The target is phospholipase A2 from Bombus pensylvanicus.

Target sequence: IIYPGTLWCGNGNIANGTNELGLWKETDACCRTHDMCPDIIEAHGSKHGLTNPADYTRLNCECDEEFRHCLHNSGDAVSAAFVGRTYFTILGTQCFRLDYPIVKCKVKSTILRECKEYEFDTNAPQKYQWFDVLSY

Starting antibody Fv, with each chain numbered sequentially: VH: QVQLVQSGAEVKKPGASVKVSCKASGYFFPKDDINWMRQAPGQGLEWMGWIIVDDGIKKYADKFQGRVTFTLDTSISTAYMELSRLRSDDTAVYYCARQDFVTAGFDYWGQGTLVTVSS VL: DVVMTQSPLSLPVTLGQPASISCRSSQSLVLFFGINLLHWYLQKPGQSPQLLIYKVSNRFSGVPDRFSGSGSGTDFTLKISRVEAEDVGVYYCMQAAHFDFTFGQGTKLEIK

Here is the predicted structure of the unmutated complex.
């Protein structure tokens, strides 16, 4: 399913090519870029020594942060808010990246409990691991 | 403890406007969204629109576009719905409801405000 | 607009017996990454609606476990395993997957 007025926001895409965008062009362009993330782990797939337990694809954190920023700057405010809240807040996914090992979460959101700030062991080799995404 | 308290019943003539208030308590008002619904006597529920309290972004249902306005006064944790150019078929109970991020549903509703439009 | 069609519209049930309410949408409610924003509300006589089931199958706080929801895509079902007197009222499904958000027509459950 694709959000009405877009070609790229949702499960897959219905575009006839990578240059085609729907009515909500700015929001849809954000979704297109996000869909083209080069570093993903498919549902129940494994990569980088991680296994994705979700029924949907999880992405490198850089792609998710770029997506958040893109949506917040979209001139299509209603569509961007709906898409962003669905993905970041309602879905509550995690992203992965290479970083020093997490020791603990230093700062948690009071309500949604996602981790806002991590403590790392900078004396150990970096590894891929899961991170919470911030709510929209 | 979450509570939405609406303004009292109103009687209006055709062509007038009505402004219904919805005062929230028991949570941080900007955290969650407000939706407005109505229910004509003996009829089902009808969605009128949605407003993001945090930034004021809003979507009016197409049916009400041009007649409805949502506003906020965050200093008193209150949402407002104003419906203009009233007709007799706007007679209904009007509800506000909180849309919670966790459930994505309307988890707490106001008590309803009866608006009667008669000549 | 996405049309939500409930069946039946009137549901007389004997106390202690099961009840089942169907809700069908004119478009798939599966959103981004498998989310289904289909909710069920109960409006008891003289009261405001109350959230019963959210996101297809999750019971809201305080809702008894005799209520269950199921379905995906376009076909959804609310079940009550054993109807009690306090279950009387009008049940609405609602989709929040597509603007404008829409409710079903309502199913009036009565004890016969």
């Amino acid at each position: 399913i694709i959000y009405p007025g877009t070609l790229w926001c949702g499960n897959g895409n219905i575009a006839n090519g990578t240059n085609e965008l729907g009515l909500w062009k700015e929001t849809d362009a954000c979704c297109r870029t996000h869909d083209m993330c080069p570093d993903i782990i498919e549902a129940h797939g494994s990569k980088h020594g991680l296994t994705n337990p979700a029924d949907y694809t999880r992405l490198n954190c850089e792609c998710d942060e770029e997506f958040r920023h893109c949506l917040h700057n979209s001139g299509d405010a209603v569509s961007a808010a709906f898409v962003g809240r669905t993905y970041f807040t309602i879905l509550g996914t995690q992203c992965f990246r290479l970083d020093y090992p997490i020791v603990k979460c230093k700062v948690k959101s009071t309500i949604l409990r996602e981790c806002k700030e991590y403590e790392f062991d900078t004396n150990a080799p970096q590894k891929y691991q899961w991170f919470d995404v911030l709510s929209y | 403890q979450v509570q939405l308290v609406q303004s009292g019943a109103e009687v209006k003539k055709p062509g007038a406007s009505v402004k219904v208030s919805c005062k929230a308590s028991g949570y941080f008002f900007p955290k969650d969204d407000i939706n407005w619904m109505r229910q004509a006597p003996g009829q089902g529920l009808e969605w009128m629109g949605w407003i993001i309290v945090d930034d004021g972004i809003k979507k009016y249902a197409d049916k009400f576009q041009g007649r409805v306005t949502f506003t906020l006064d965050t200093s008193i944790s209150t949402a407002y719905m104003e419906l203009s150019r009233l007709r007799s078929d706007d007679t209904a109970v009007y509800y506000c409801a909180r849309q919670d991020f966790v459930t994505a549903g309307f988890d707490y509703w106001g008590q309803g405000t009866l608006v009667t439009v008669s000549s | 607009d996405v049309v939500m069609t409930q069946s039946p519209l009137s549901l007389p049930v004997t106390l202690g017996q099961p009840a089942s309410i169907s809700c069908r949408s004119s478009q798939s409610l599966v959103l981004f990454f498998g989310i289904n924003l289909l909710h069920w509300y109960l409006q008891k006589p003289g009261q405001s609606p109350q959230l019963l089931i959210y996101k297809v199958s999750n019971r809201f706080s305080g809702v008894p476990d005799r209520f269950s929801g199921s379905g995906s895509g376009t076909d959804f079902t609310l079940k009550i395993s054993r109807v009690e007197a306090e279950d009387v009222g009008v049940y609405y499904c609602m989709q929040a997957a597509h603007f404008d958000f829409t409710f079903g027509q309502g199913t009036k459950l009565e004890i016969k």

All structures and binding effects here are computed estimates that only experiment could confirm.

The first variant pairs heavy-chain D33->S with light-chain F33->K. The aspartate, in CDR-H1, forms a salt bridge with target R85, while the phenylalanine, in CDR-L1, lies against target Y56, Y87 and L91. Together the swaps appear to improve predicted binding, and the variant becomes the running best. The serine only grazes R85, and the lysine rests against target N11 and Y56. The salt bridge is evidently dispensable, although neither swap can be credited alone.

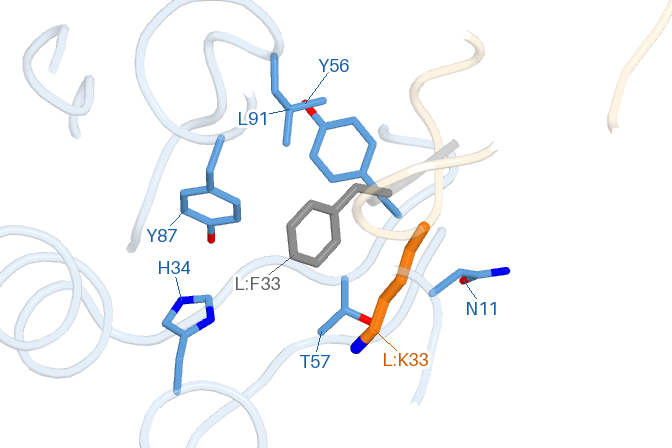
Light-chain F33->K, with the old side chain gray, the new one orange and target residues, including N11, Y56 and Y87, blue. Here and below, any dashes link polar atoms that lie close in one sampled model; the text follows the consensus of the predictions, so the two can differ.

Light-chain A97->S adds a hydroxyl to a CDR-L3 residue that brushes target Y3 and F82. Predicted binding by this variant trails that of the running best, so alanine stays. The antibody shifts, leaving the serine loosely beside target I1, I2 and F82. CDR-H1 gains packing at target I111 and L112, but contacts with target A77 and T86 lapse, which suggests an unprofitable repositioning.

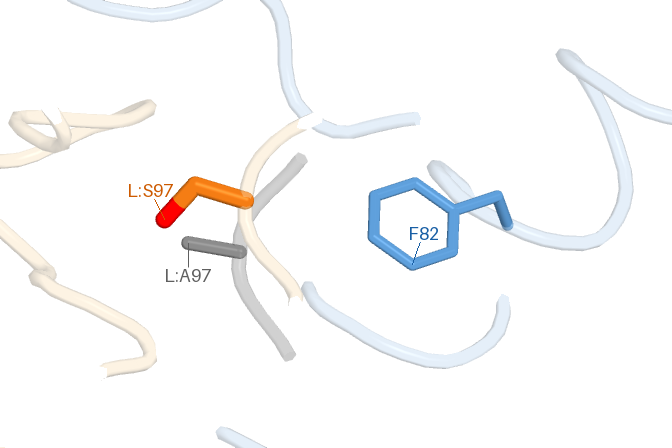
Light-chain A97->S beside target F82.

Heavy-chain I52->W and A104->I come with light-chain F99->K. The original residues lean on target R85, I90 and F82, respectively. The computed effect on binding is severely detrimental, and the swaps are dropped. No reliable binding geometry emerges. Crowding by the larger heavy-chain residues, or a charge beside the F82 ring, could be responsible.

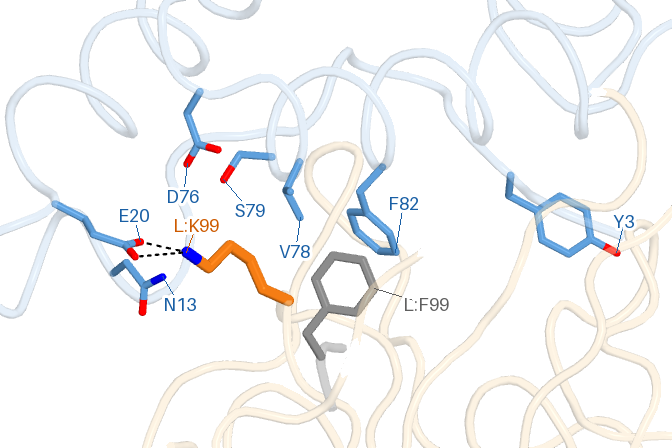
Light-chain F99->K with target residues including V78 and F82.

The next variant combines heavy-chain K58->T and F101->P with light-chain I35->L. The lysine skims target V78, the CDR-H3 phenylalanine covers target T89, I111 and L112, and the isoleucine meets target I90 and L91. In the model, this variant looks like a better binder than the running best and replaces it. Threonine still skims V78, proline retains T89 and L112, and leucine retains L91, while heavy-chain P30 takes over I111. Proline may steady the loop, but its contribution is not isolated.

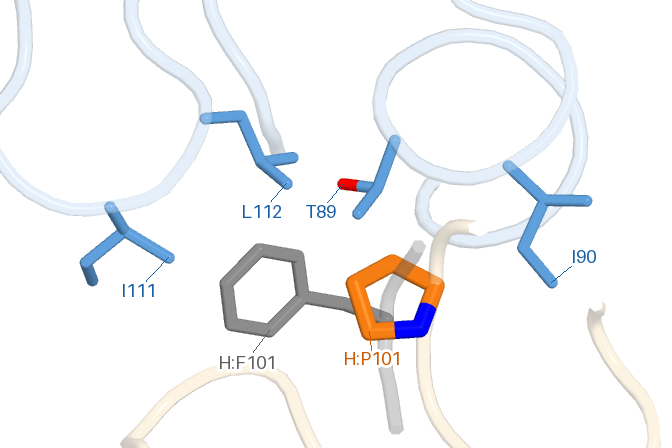
Heavy-chain F101->P near target T89, I111 and L112.

Heavy-chain S33->E and P101->F accompany light-chain H98->F and F99->L. The serine grazes target R85, the proline meets target T89 and L112, the histidine has no lasting partner, and light-chain F99 touches target F82. Carrying these swaps, the modelled complex appears slightly less stable than the running best, which stands. Glutamate forms a salt bridge with R85, and heavy-chain F101 adds packing there. Light-chain F98 reaches target L7 and N13, and light-chain L99 meets target I14 and F82. Heavy-chain K31, however, loses its backbone hydrogen bond to R85, which may offset these gains.

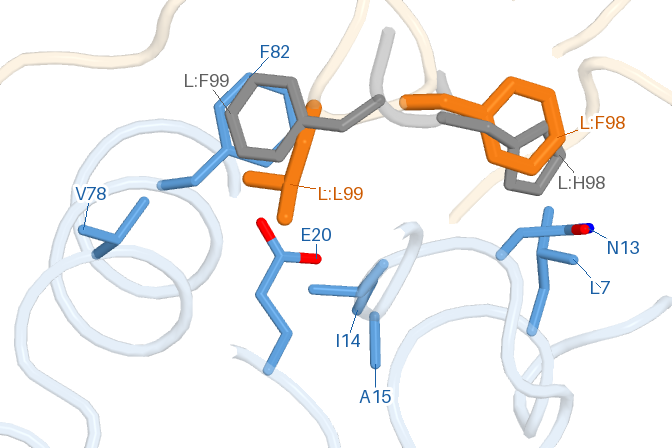
Light-chain F99->L and H98->F near target L7, N13, I14 and F82.

Light-chain F99->L is then made alone, replacing the CDR-L3 ring that rests on target F82. The swap appears to improve predicted binding and is carried forward. Leucine keeps the F82 contact, and light-chain F32 now reaches target L91. A smaller hydrophobic side chain probably lets the neighboring loops settle more comfortably against the target's helix.

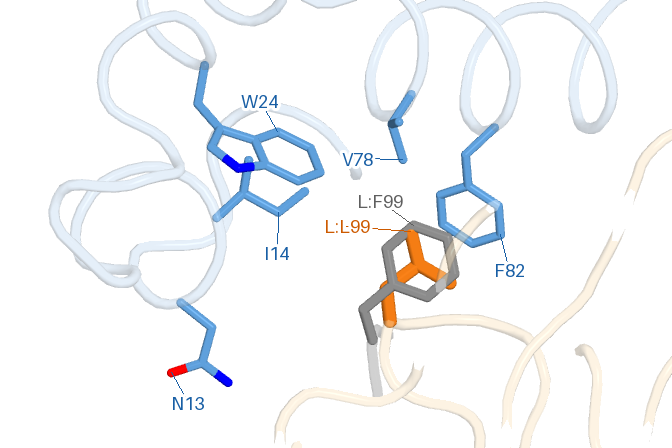
Light-chain F99->L with target I14, V78 and F82.

Heavy-chain K31->L and Q99->E both alter partners of target R85. Each original residue makes a backbone hydrogen bond to it; the glutamine also bonds through its side chain, and the lysine lies along target T89 and S135. Computed binding by the variant falls behind that of the running best, and neither swap is kept. Leucine makes only glancing contacts, while glutamate forms a salt bridge with R85. Charge pairing seems not to repay the lost hydrogen bonds and packing.

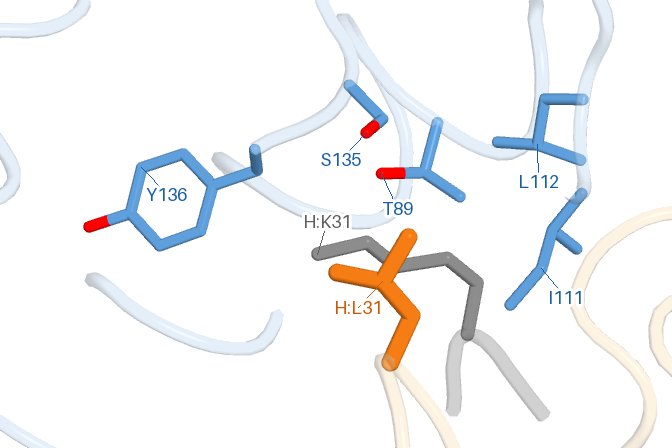
Heavy-chain K31->L near target T89, I111 and S135.

Light-chain H98->F and F101->Y change CDR-L3, where the histidine lightly touches target F82 and the phenylalanine presses against it. The variant looks like a worse binder than the running best in the prediction and is set aside. The new phenylalanine finds target I1 and P4, and the tyrosine keeps F82. Across the interface, heavy-chain Q99 loses a hydrogen bond to target R85, a possible cost of accommodating the larger side chains.

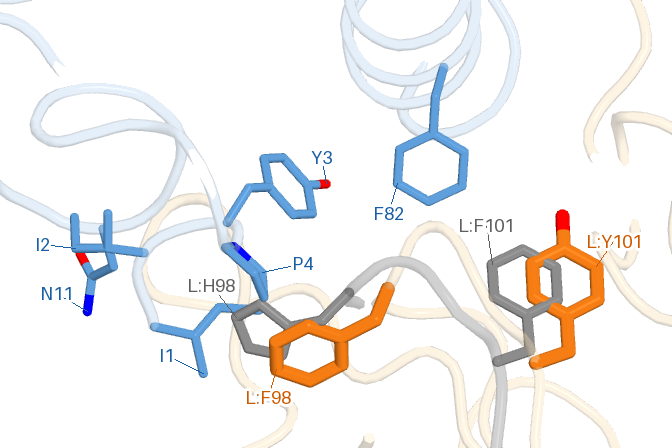
Light-chain H98->F and F101->Y with target I1, P4 and F82.

Heavy-chain K31->E and S33->D are joined by light-chain Q27->N. The lysine engages target R85, T89 and S135, whereas the serine and glutamine only brush target R85 and N13, respectively. The predicted effect on binding is detrimental, leaving the running best unchanged. Glutamate turns to target T110 and I111, aspartate forms a salt bridge with R85, and asparagine grazes target I1. Heavy-chain Q99 again loses a hydrogen bond to R85, suggesting that nearby acids may disturb the way this arginine is held.

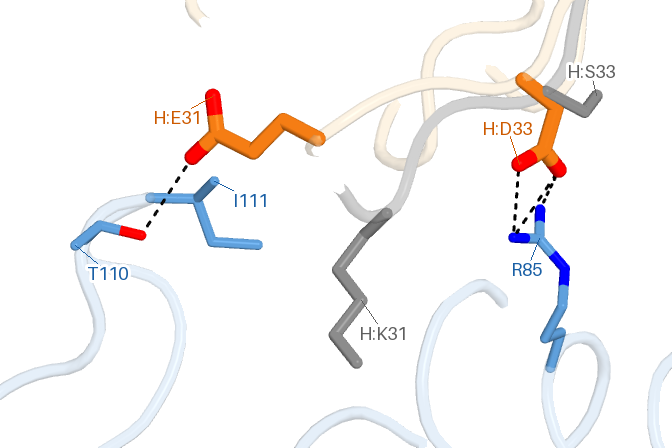
Heavy-chain K31->E and S33->D near target R85, T110 and I111, with the old binder laid onto the new pose.

Light-chain L31->V shortens a CDR-L1 side chain that sits against target W8. With this swap, the computed complex appears about as stable as the running best, so leucine remains. Valine preserves the W8 contact as the antibody shifts and the heavy chain picks up contacts with target G17, V78 and I111. Either aliphatic residue seems adequate here.

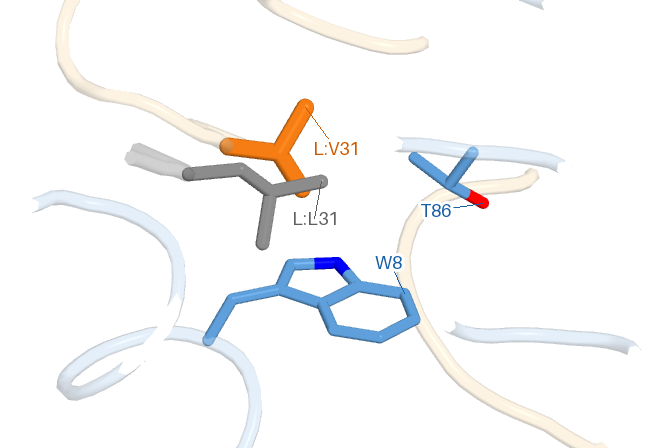
Light-chain L31->V with target W8 and T86.

Heavy-chain F29->S is combined with light-chain L31->V, N36->Q and A97->S. The phenylalanine and asparagine have no persistent target contact, the leucine meets target W8, and the alanine skims target F82. The combination appears to strengthen predicted binding and becomes the running best. Valine now nestles against target Y3 and G10, and light-chain S97 makes a backbone hydrogen bond to Y3. Heavy-chain S29 grazes target I111, the glutamine stays unengaged, and heavy-chain K31 gains a hydrogen bond to target S135. Since L31->V alone is neutral and A97->S alone harms an earlier design, the gain may reflect cooperation around Y3 or the other two swaps.

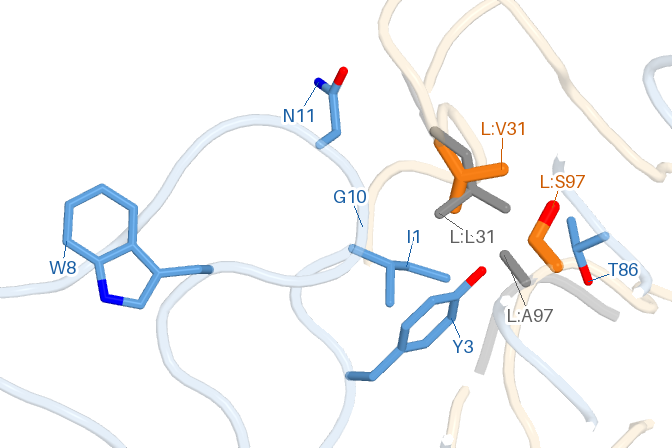
Light-chain L31->V and A97->S near target Y3, W8 and G10.

Heavy-chain Q99->G and P101->F are tried with light-chain H98->F. The glutamine hydrogen-bonds to target R85, the proline meets target T89 and L112, and the histidine now rests on target I1 and P4. Predicted binding by this variant trails that of the running best by a wide margin, and it is discarded. The antibody cannot be placed with confidence, so its contacts are unknown. Introducing glycine while removing proline could loosen CDR-H3, besides deleting a side chain that holds R85.

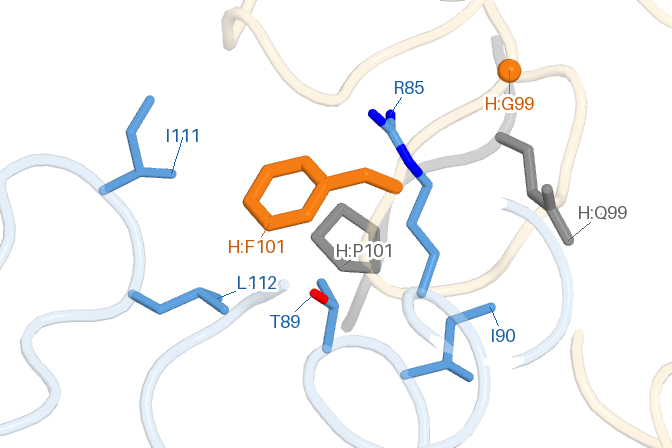
Heavy-chain P101->F and Q99->G with target R85, T89 and L112.

Light-chain S28->Y and G34->V enlarge two CDR-L1 residues. The serine shares a backbone hydrogen bond with target I1, and the glycine lies at the edge of target D55 and Y56. As modelled, the variant looks like a slightly worse binder than the running best and is not retained. Tyrosine packs against I1 without that bond, and valine meets Y56. Heavy-chain K31 also loses its bond to target S135, so the added packing may not quite cover the polar losses.

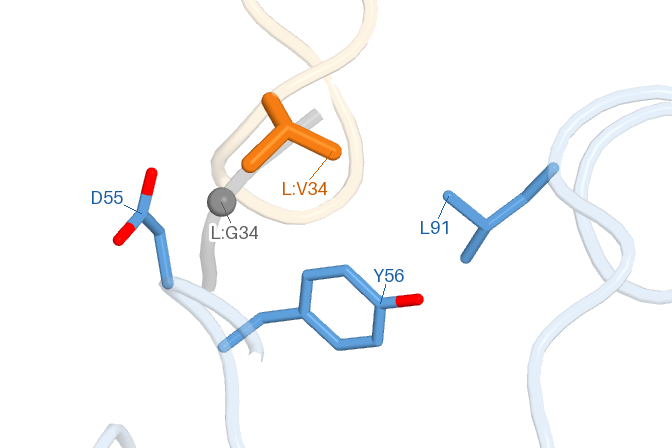
Light-chain G34->V near target D55, Y56 and L91.

Heavy-chain T58->N alters a CDR-H2 residue in faint contact with target V78. The expected effect on binding is neutral, and threonine stays. Asparagine touches V78 just as lightly. Despite some new contacts elsewhere, the position seems too peripheral to distinguish these small polar residues.

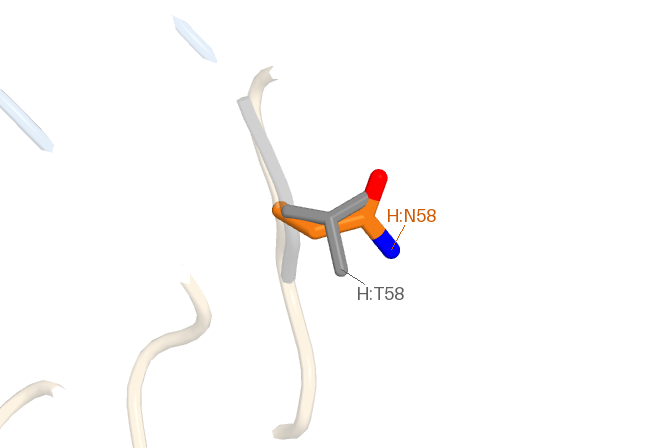
Heavy-chain T58->N, with no target residue close enough to be drawn.

Light-chain K55->L removes a charge from CDR-L2, where the lysine just reaches target I90. Carrying this swap, the predicted complex appears less stable than the running best, so lysine is kept. Leucine finds no steady partner, and light-chain L37 loses its packing against I90, although CDR-L1 gains contacts with target N11. The lysine may help indirectly by positioning its neighbors.

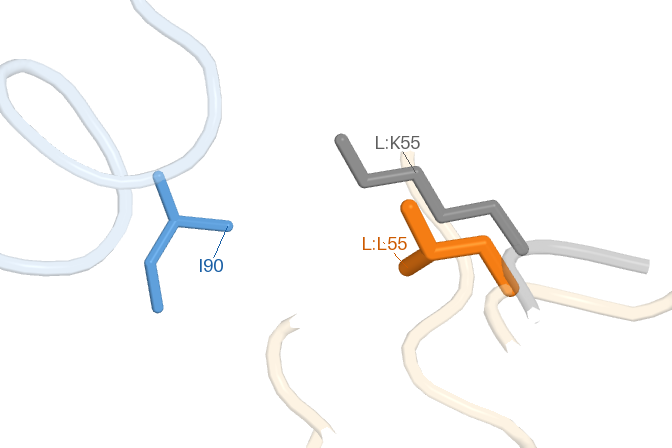
Light-chain K55->L beside target I90.

Light-chain F32->Y is paired with light-chain S97->V. The phenylalanine packs against target T86 and Y87 and shares a backbone hydrogen bond with target G10, while the serine makes one to target Y3. The swaps appear to impair predicted binding and are rejected. The antibody shifts, with tyrosine hydrogen-bonding to target I2 and H34 and valine only brushing target P4, G5 and F82. The tyrosine's new partners may draw the antibody out of register, for heavy-chain Q99 loses its bonds to target R85, though valine could equally contribute.

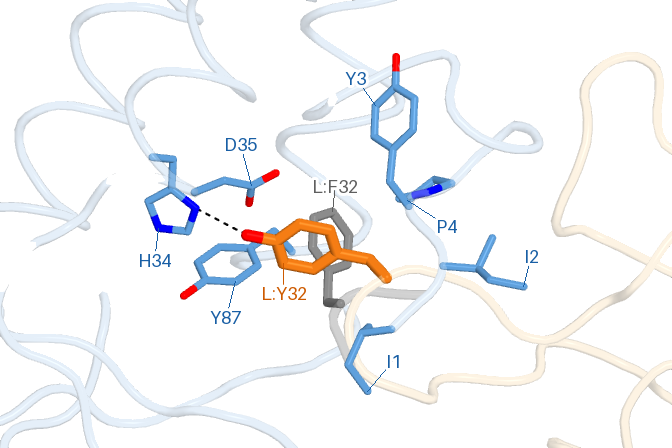
Light-chain F32->Y near target I2, Y3, H34 and Y87.

The overall best design carries heavy-chain F29->S, D33->S, K58->T and F101->P, with light-chain L31->V, F33->K, I35->L, N36->Q, A97->S and F99->L. It is predicted to bind far better than the starting design, and its interface is modelled with confidence.

Final sequence: VH: QVQLVQSGAEVKKPGASVKVSCKASGYFSPKDSINWMRQAPGQGLEWMGWIIVDDGITKYADKFQGRVTFTLDTSISTAYMELSRLRSDDTAVYYCARQDPVTAGFDYWGQGTLVTVSS VL: DVVMTQSPLSLPVTLGQPASISCRSSQSLVVFKGLQLLHWYLQKPGQSPQLLIYKVSNRFSGVPDRFSGSGSGTDFTLKISRVEAEDVGVYYCMQASHLDFTFGQGTKLEIK

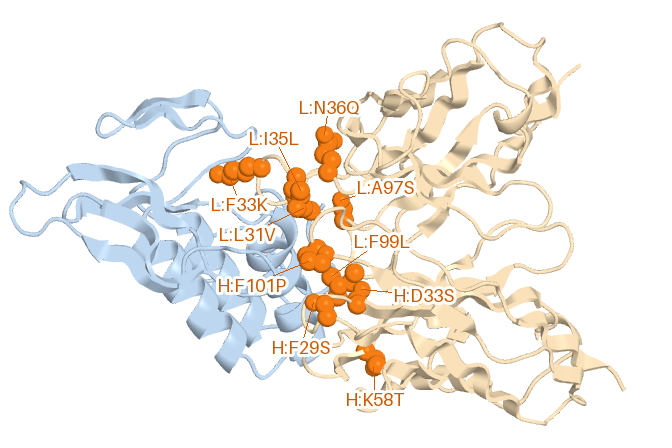
The whole final complex, with the target pale blue, the binder pale orange and side chains that differ from the start as orange spheres.

The predictions favor a binder that covers the target's helical face from A77 to L91 with hydrophobic side chains. Heavy-chain W50 and light-chain L99 and F101 surround target F82, heavy-chain I52 and I57 cover target A81 and its neighbors, and light-chain F32, L35 and L37 meet target T86, Y87, I90 and L91. Leucine is preferred to phenylalanine at light-chain 99, the only gain traced to a single swap, and lysine to leucine at light-chain 55. Proline at heavy-chain 101 is supported only in combination.

They also favor hydrogen bonds from heavy-chain K31 and Q99 to target R85, with a small neutral residue at heavy-chain 33, and backbone bonds from CDR-L1 and light-chain S97 to the target's N-terminal loop. Acids around R85, phenylalanine at light-chain 98 and extra bulk in CDR-L1 all occur in less favored variants. The largest predicted losses accompany bulkier heavy-chain 52 and 104 with a charged light-chain 99, or the joint replacement of heavy-chain Q99 and P101. None of these changes is tested alone, but all are best avoided on this evidence.